Editing a minibinder against MazF

The target is MazF (transcriptional modulator of MazE/toxin) from Methanomicrobiales.

Target sequence: MKDKLNLGEGDVFFLDLTGHTGISESTMKDPHYIAVVMNPGKLLNENHRTIICVPMTSVKSKMWDEVNNRPRIYSHYLIKPEKYPELKNNTLIKCEQIYTINREYFSDYRFTLDKHDLHEVRKRMINIIGY

Starting binder, the first reference: SRELRETEAAIRETQFRVNMYQAIILLLQSYVEALKDEQDEMAAALPKDNPNPALVGLTSKQQFEVFIEKAEELKAEQQARLAALQAREAELKS

Here is the predicted structure of the unmutated complex.
Amino acid sequence: MKDKLNLGEGDVFFLDLTGHTGISESTMKDPHYIAVVMNPGKLLNENHRTIICVPMTSVKSKMWDEVNNRPRIYSHYLIKPEKYPELKNNTLIKCEQIYTINREYFSDYRFTLDKHDLHEVRKRMINIIGY
Amino acid sequence: SRELRETEAAIRETQFRVNMYQAIILLLQSYVEALKDEQDEMAAALPKDNPNPALVGLTSKQQFEVFIEKAEELKAEQQARLAALQAREAELKS
């Protein structure tokens, strides 16, 4: 089973950071599904403890463009319970909310994004720099 | 005081942006490393309809390197702002 020691890119964990002080107070106070985007340890050639990740949330009507059938915010990416049954609702991955979280918080693995979805997330992350 | 609270909030937001750009840099560097082996999947992450003329005629690897340079610039701008805010915070606490 996946955990903080063997987590990989695309793995989605359920994190509860309520009461923890090492995280930005604006973002991670409630339990969240979090997608691992990259473990920097491979690139830095060391046992790096910090994980690059992005959160997700259930789609709300204000977040969806009904006319064009897409998220209103270009950096959001839709995944669905039809594909990932661990989800209860249509879910937006918020690729602009790029966090660095210590791997010790990643204990509750839920599912893994396929390669296509992971690439779509990473493309949206790169687009934050304005290209 | 109100100004101190606003400055502390700005510091937290600016620190988040520094960390965000650093994370983007690391992701881009991982793509450049993968392209040493000319992997097509990494090239698919590039914007295909980007109007930026700085990308014209560049290989995929070169395009990621341009993105890294831009991300480093944005990170440096946030680091400079962070330093100014921290100096202001220290002044307000004195």

All structures and changes in binding described here are computed predictions, not measurements.

1. Together, F16Y, Y21L and L26Q are predicted to be strongly deleterious. In the reference's first helix, Phe16 lies against target Ile98 and Tyr99, Tyr21 against Ile129, and Leu26 against Met38, Pro40, Leu43 and Ile52. The variant cannot be placed reliably. A polar glutamine facing that last nonpolar patch is a plausible cause, but this trial does not separate the edits.

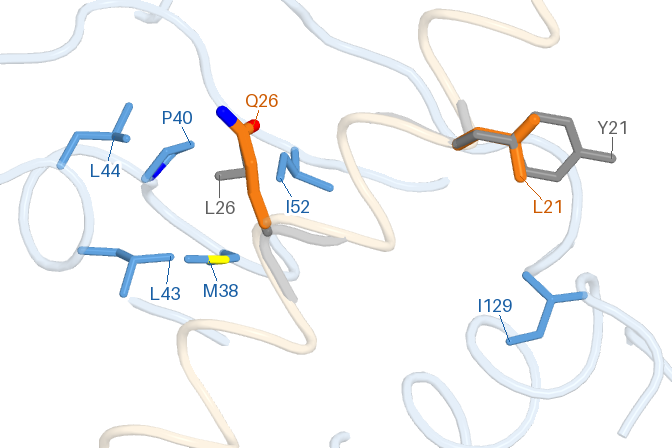
L26Q and Y21L overlaid on the reference pose near target Met38, Pro40, Ile52 and Ile129, with old side chains gray, new ones orange and target residues blue. Each close-up shows one of several predicted models, with close polar atoms joined by dashes; only those that persist from model to model count as bonds in the text.

2. L27A is far inferior by the score. Binder Leu27 rests on target Val37, Arg122 and Met125, and with alanine no dependable binding mode emerges. A methyl group is probably too short to fill the space that leucine occupies.

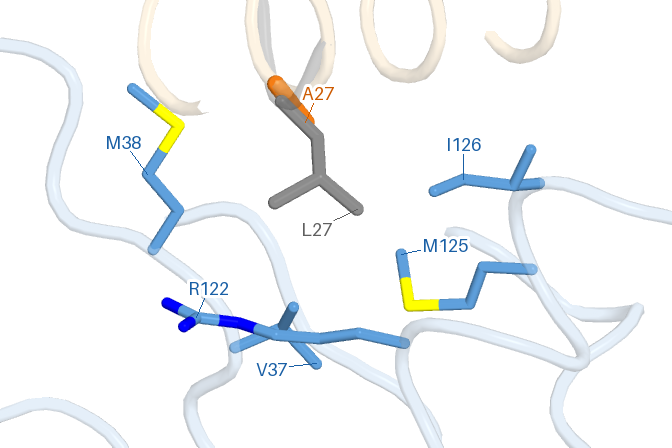
L27A overlaid on the reference pose, with target Val37, Met38, Arg122, Met125 and Ile126.

3. F67I is predicted to be beneficial and gives the new reference. In the third helix, isoleucine keeps the ring's contacts with target Ile129 and Tyr131. Binder Phe16, Leu27 and Lys70 gain target Gln97, Met38 and Ile129, respectively, while Leu26 loses target Leu43. The smaller hydrophobic side chain may let the helices settle more snugly.

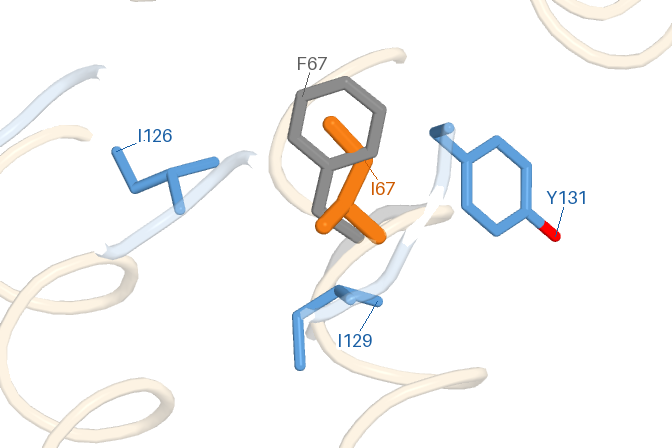
F67I beside target Ile126, Ile129 and Tyr131.

4. The pair L46I and V56D is predicted to be neutral and is not kept. Neither position, in the second helix and a loop respectively, touches the target steadily before or after, which may explain the indifference.

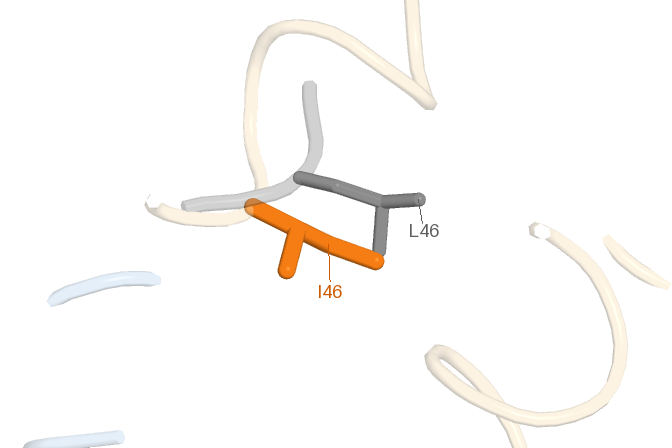
L46I, with no target residue near enough to draw.

5. With L28W and K70M, the design is far inferior by the score. Binder Leu28 had met target Ile126, and Lys70 had lain along target Ile129 and Tyr131; the variant's placement is uncertain. Tryptophan may crowd a site sized for leucine, although the loss of lysine could also matter.

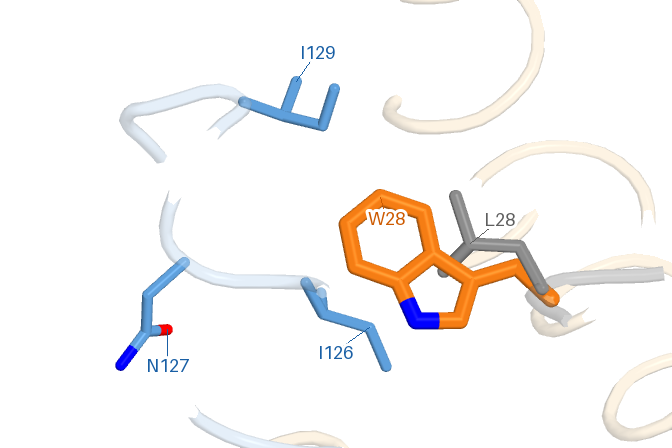
L28W overlaid on the reference pose near target Ile126, Asn127 and Ile129.

6. Combining L28M with A71E is predicted to be highly deleterious. The reference sets Leu28 against target Ile126 and Ala71 against Ile129, whereas the variant yields no trustworthy complex. Burying a carboxylate beside isoleucine would be costly, but methionine may contribute too.

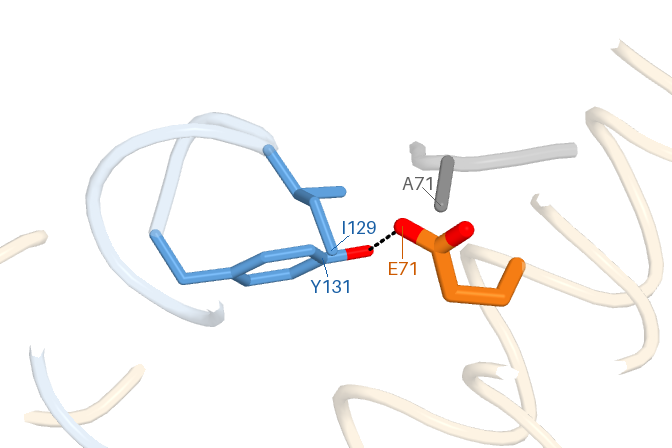
A71E with target Ile129 and Tyr131.

7. V18I leaves the score about level, and the reference stands. Neither side chain at this first-helix position makes lasting contact with the target, so the extra carbon probably has little to act on. Elsewhere, binder Tyr31 loses target Arg122 without evident cost.

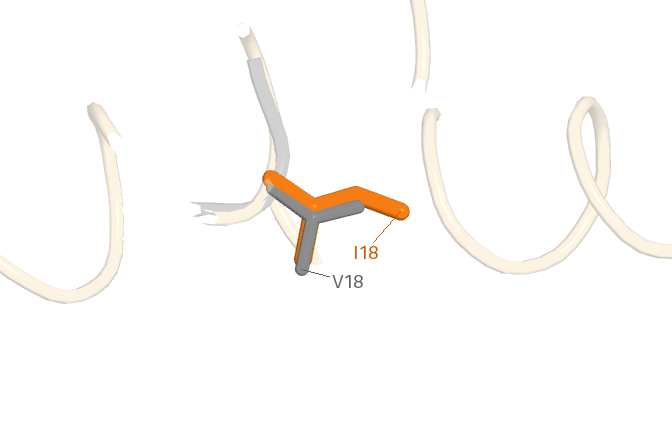
V18I, with no target residue within drawing range.

8. For Q29V the prediction is neutral, and the edit is set aside. Gln29, in the binder's first helix, only grazes target Leu43, while valine packs against it. The nonpolar pairing is chemically reasonable but apparently adds little.

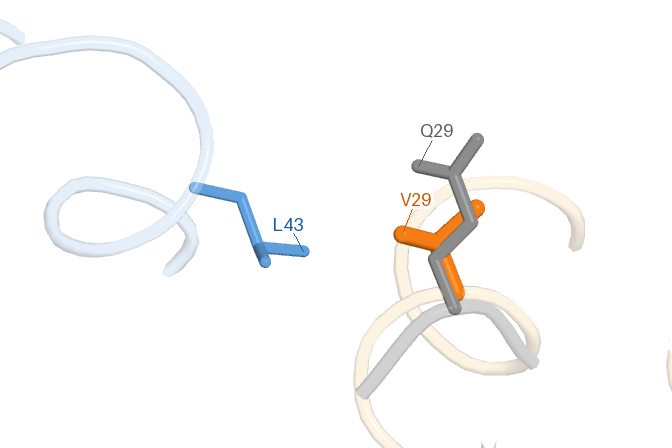
Q29V next to target Leu43.

9. The variant carrying Y31Q and F64Y is inferior by the score. Binder Tyr31 covers target Arg122 and Ile126, but glutamine merely brushes Arg122. In the third helix, Phe64 has a marginal contact with target Ile126 that tyrosine does not sustain. Thinner packing around this isoleucine may explain the decline, even though binder Leu27 gains target Val37.

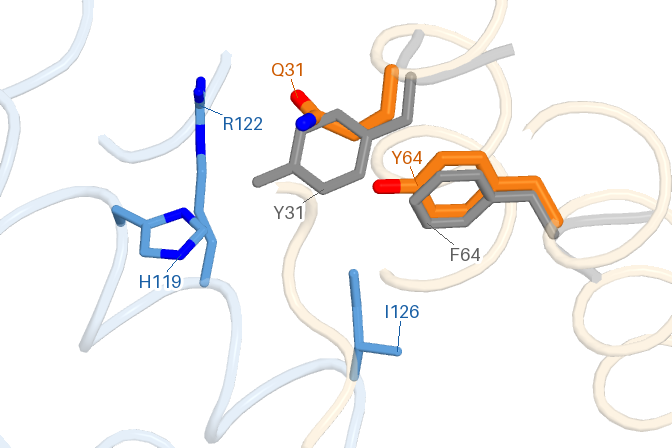
Y31Q and F64Y with target His119, Arg122 and Ile126.

10. F16Y, Y31L and A45I are jointly predicted to be neutral, and none is retained. Binder Tyr16 stays on target Tyr99 but trades packing on Gln97 and Ile98 for a hydrogen bond to the Ile98 backbone. Binder Leu31 only skims target Arg122 and Ile126, while Ile45 presses on target His119 and Arg122 in a region that alanine hardly reached. Gains and losses may cancel.

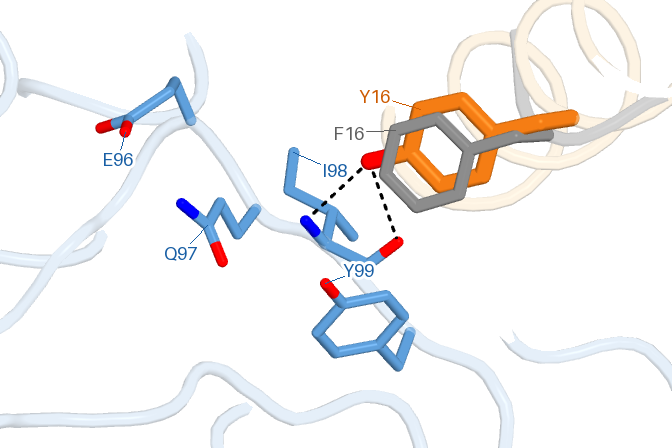
F16Y beside target Glu96, Gln97, Ile98 and Tyr99.

11. On its own, L26Q is predicted to be strongly deleterious. Binder Leu26 nestles among target Met38, Pro40, Leu44 and Ile52; glutamine keeps only faint contact there, and binder Phe16 and Leu27 lose target Ile98 and Ile126, respectively. An amide probably gives up water in this nonpolar patch without compensation. This edit could be enough to account for trial 1.

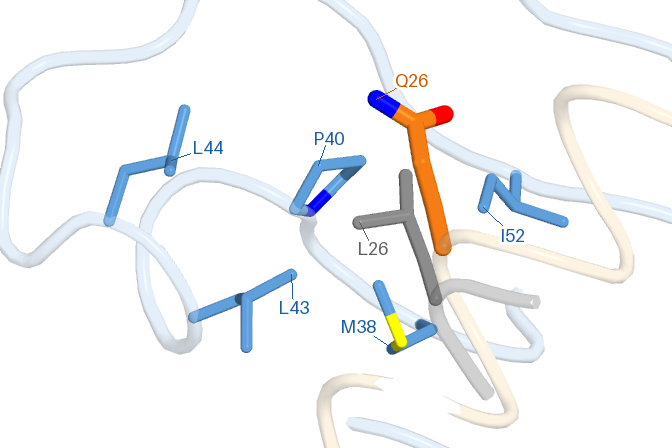
L26Q among target Met38, Pro40, Leu43, Leu44 and Ile52.

12. By the score, M20D with V66I is far inferior. In the reference, Met20 sits on target Ile98 and Ile128, and Val66 on Tyr131; the variant has no reliable pose. A short, charged aspartate between isoleucines seems a likelier cause than the conservative change at position 66, though neither is tested alone.

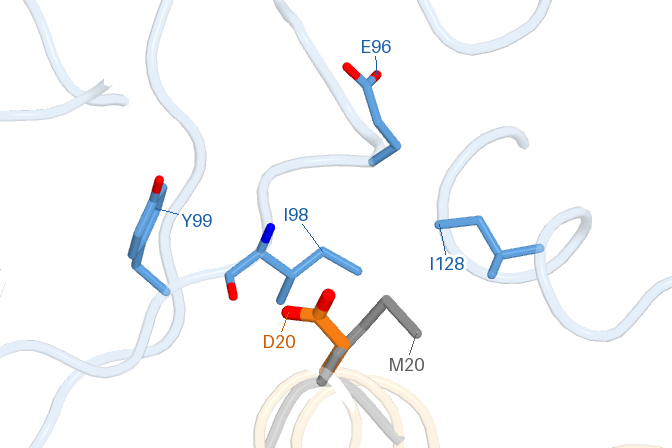
M20D overlaid on the reference pose near target Glu96, Ile98, Tyr99 and Ile128.

13. A large deleterious effect is predicted for I24M with A45Q. Binder Ile24 bridges target Ile98, Ile128 and Ile129, but methionine misses Ile128. Binder Gln45 retains only a glancing contact with target His119. Binder Phe16, Met20 and Tyr21 also lose contacts, so the first helix may be seated less well, which a new salt bridge from binder Asp49 to target Lys123 does not offset.

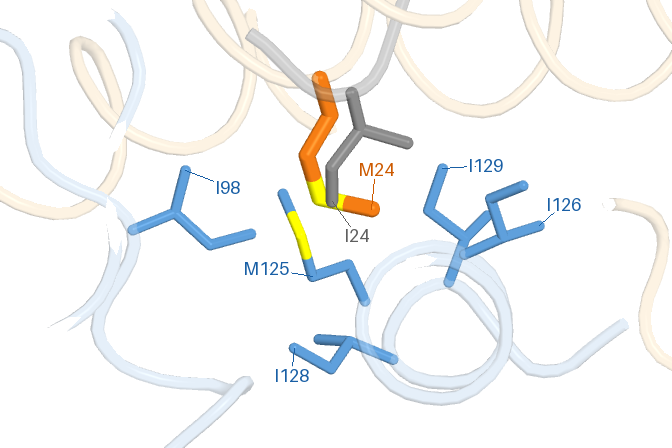
I24M with target Ile98, Met125, Ile126, Ile128 and Ile129.

14. I67V and K70W make the design far inferior by the score. Both binder positions leave target Ile129 and Tyr131 as the pose changes. Trp70 now occupies target Val37, Met38, Arg122, Met125 and Ile126, roughly the former site of binder Leu27, and Val67 makes only slight contacts. The indole's packing therefore seems to replace the original interface rather than add to it.

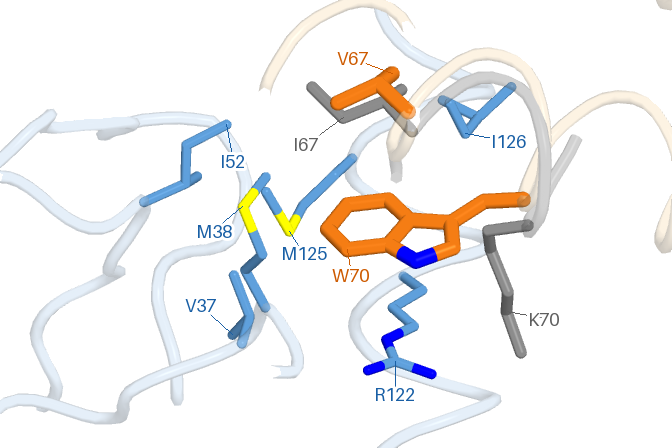
K70W and I67V, with the old binder overlaid on the new pose, near target Val37, Met38, Ile52, Arg122, Met125 and Ile126.

15. L35P with L46I is superior by the score, and this variant becomes the reference. Binder Ile46 reaches target Tyr131, where leucine had no steady partner. In the same helix, Glu41 gains target His119, and Met42 gains target His119 and Arg122. Loop position 35 stays off the target, but proline may stiffen the loop and help position the second helix. Since L46I brought no gain in trial 4, proline or the combination may be responsible.

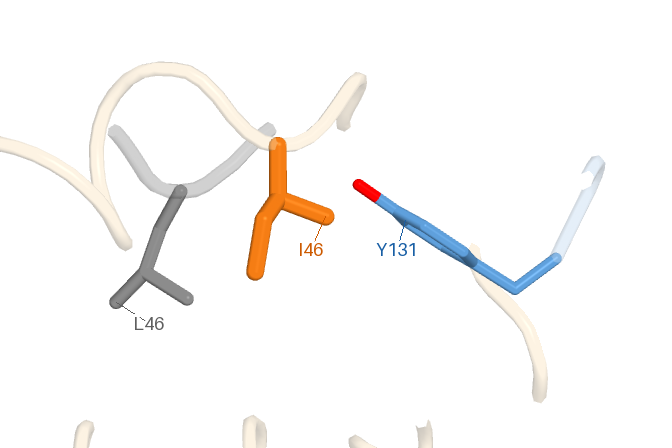
L46I beside target Tyr131.

16. The set D37A, P47V and E69A is predicted to be beneficial and is carried into the reference. Binder Pro47 had touched target Asn127, yet none of the new side chains has a steady target contact. Instead, binder Asp49 forms a salt bridge with target Lys123, and Ile67 gains target Ile126. The effect is probably indirect, perhaps through a reshaped end of the second helix, and cannot be assigned to one edit.

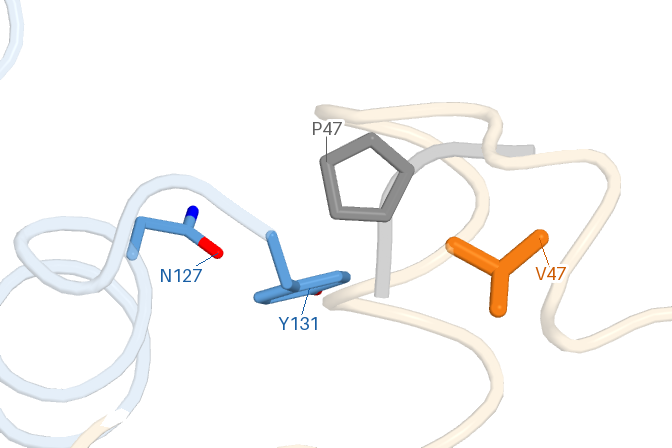
P47V with target Asn127 and Tyr131.

17. E41D and L55W are predicted to be neutral as a pair, so the reference is unchanged. The shorter Asp41 scarcely reaches target His119, on which glutamate rested. In the binder's loop, Trp55 meets target Tyr131 as leucine did, while Asn52 loses that contact and Phe16 loses target Ile98. The larger ring brings no evident advantage.

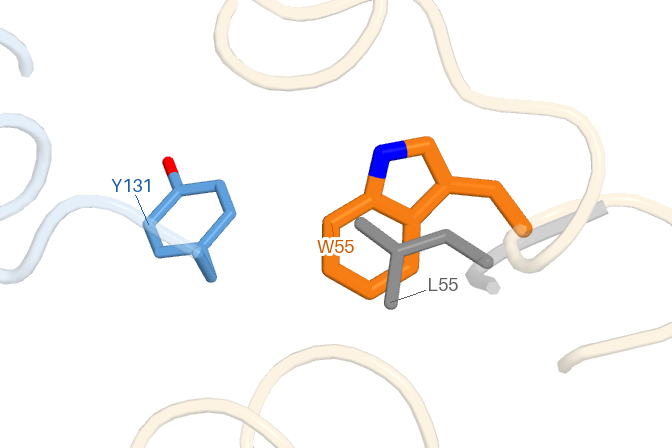
L55W next to target Tyr131.

18. I67L with A71S is about equal to the reference by the score and is not adopted. Binder Leu67 holds target Ile129 and Tyr131 but releases Ile126. Ser71 touches target Ile129 more lightly than alanine did, and binder Lys70 loses it. These modest changes in shape and polarity appear tolerable despite the reduced packing.

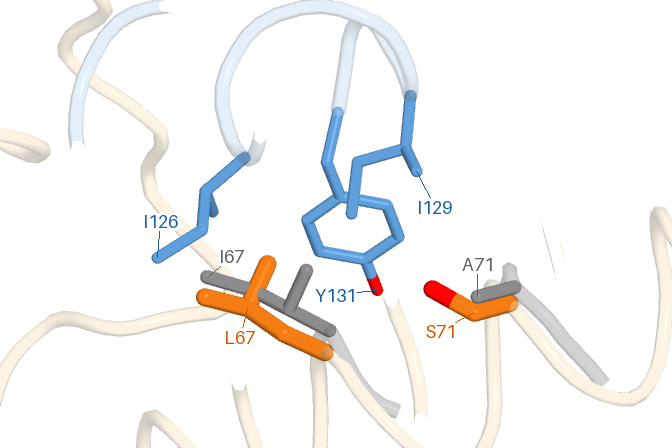
I67L and A71S with target Ile126, Ile129 and Tyr131.

The best design comes from trial 16. It carries L35P, D37A, L46I, P47V, F67I and E69A, is far superior to the start by the score, and has a confidently modelled interface.

Final sequence: SRELRETEAAIRETQFRVNMYQAIILLLQSYVEAPKAEQDEMAAAIVKDNPNPALVGLTSKQQFEVIIAKAEELKAEQQARLAALQAREAELKS

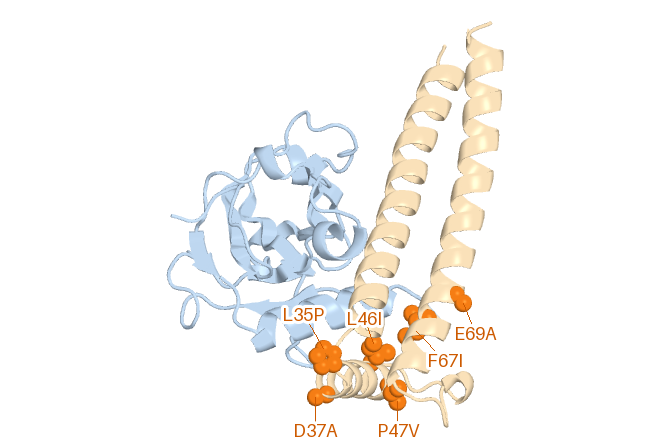
The final complex, with the target pale blue, the binder pale orange and side chains that differ from the start as orange spheres.

The predictions favor a binder whose first helix presents a closely fitted hydrophobic face. The clearest evidence, from single edits, supports leucine at position 26, against target Met38, Pro40 and Ile52, and at position 27, against target Met38, Arg122, Met125 and Ile126. Combined edits suggest also keeping binder Met20, Ile24 and Leu28 on the patch formed by target Ile98, Ile126, Ile128 and Ile129, flanked by an aromatic ring at position 16 and a large, mostly nonpolar side chain at 31.

In the third helix, the predictions favor isoleucine or leucine at position 67, with Lys70 and a small residue at 71, facing target Ile129 and Tyr131. In the best model, the binder's second helix adds Glu41, Met42, Ala45 and Ile46 along the target helix from His119 to Ile126, and pairs Asp49 with target Lys123. Changes away from the interface may help seat this helix. The predictions disfavor glutamine at 26 and alanine at 27 and, less certainly, acidic side chains at 20 or 71 and tryptophan at 28 or 70.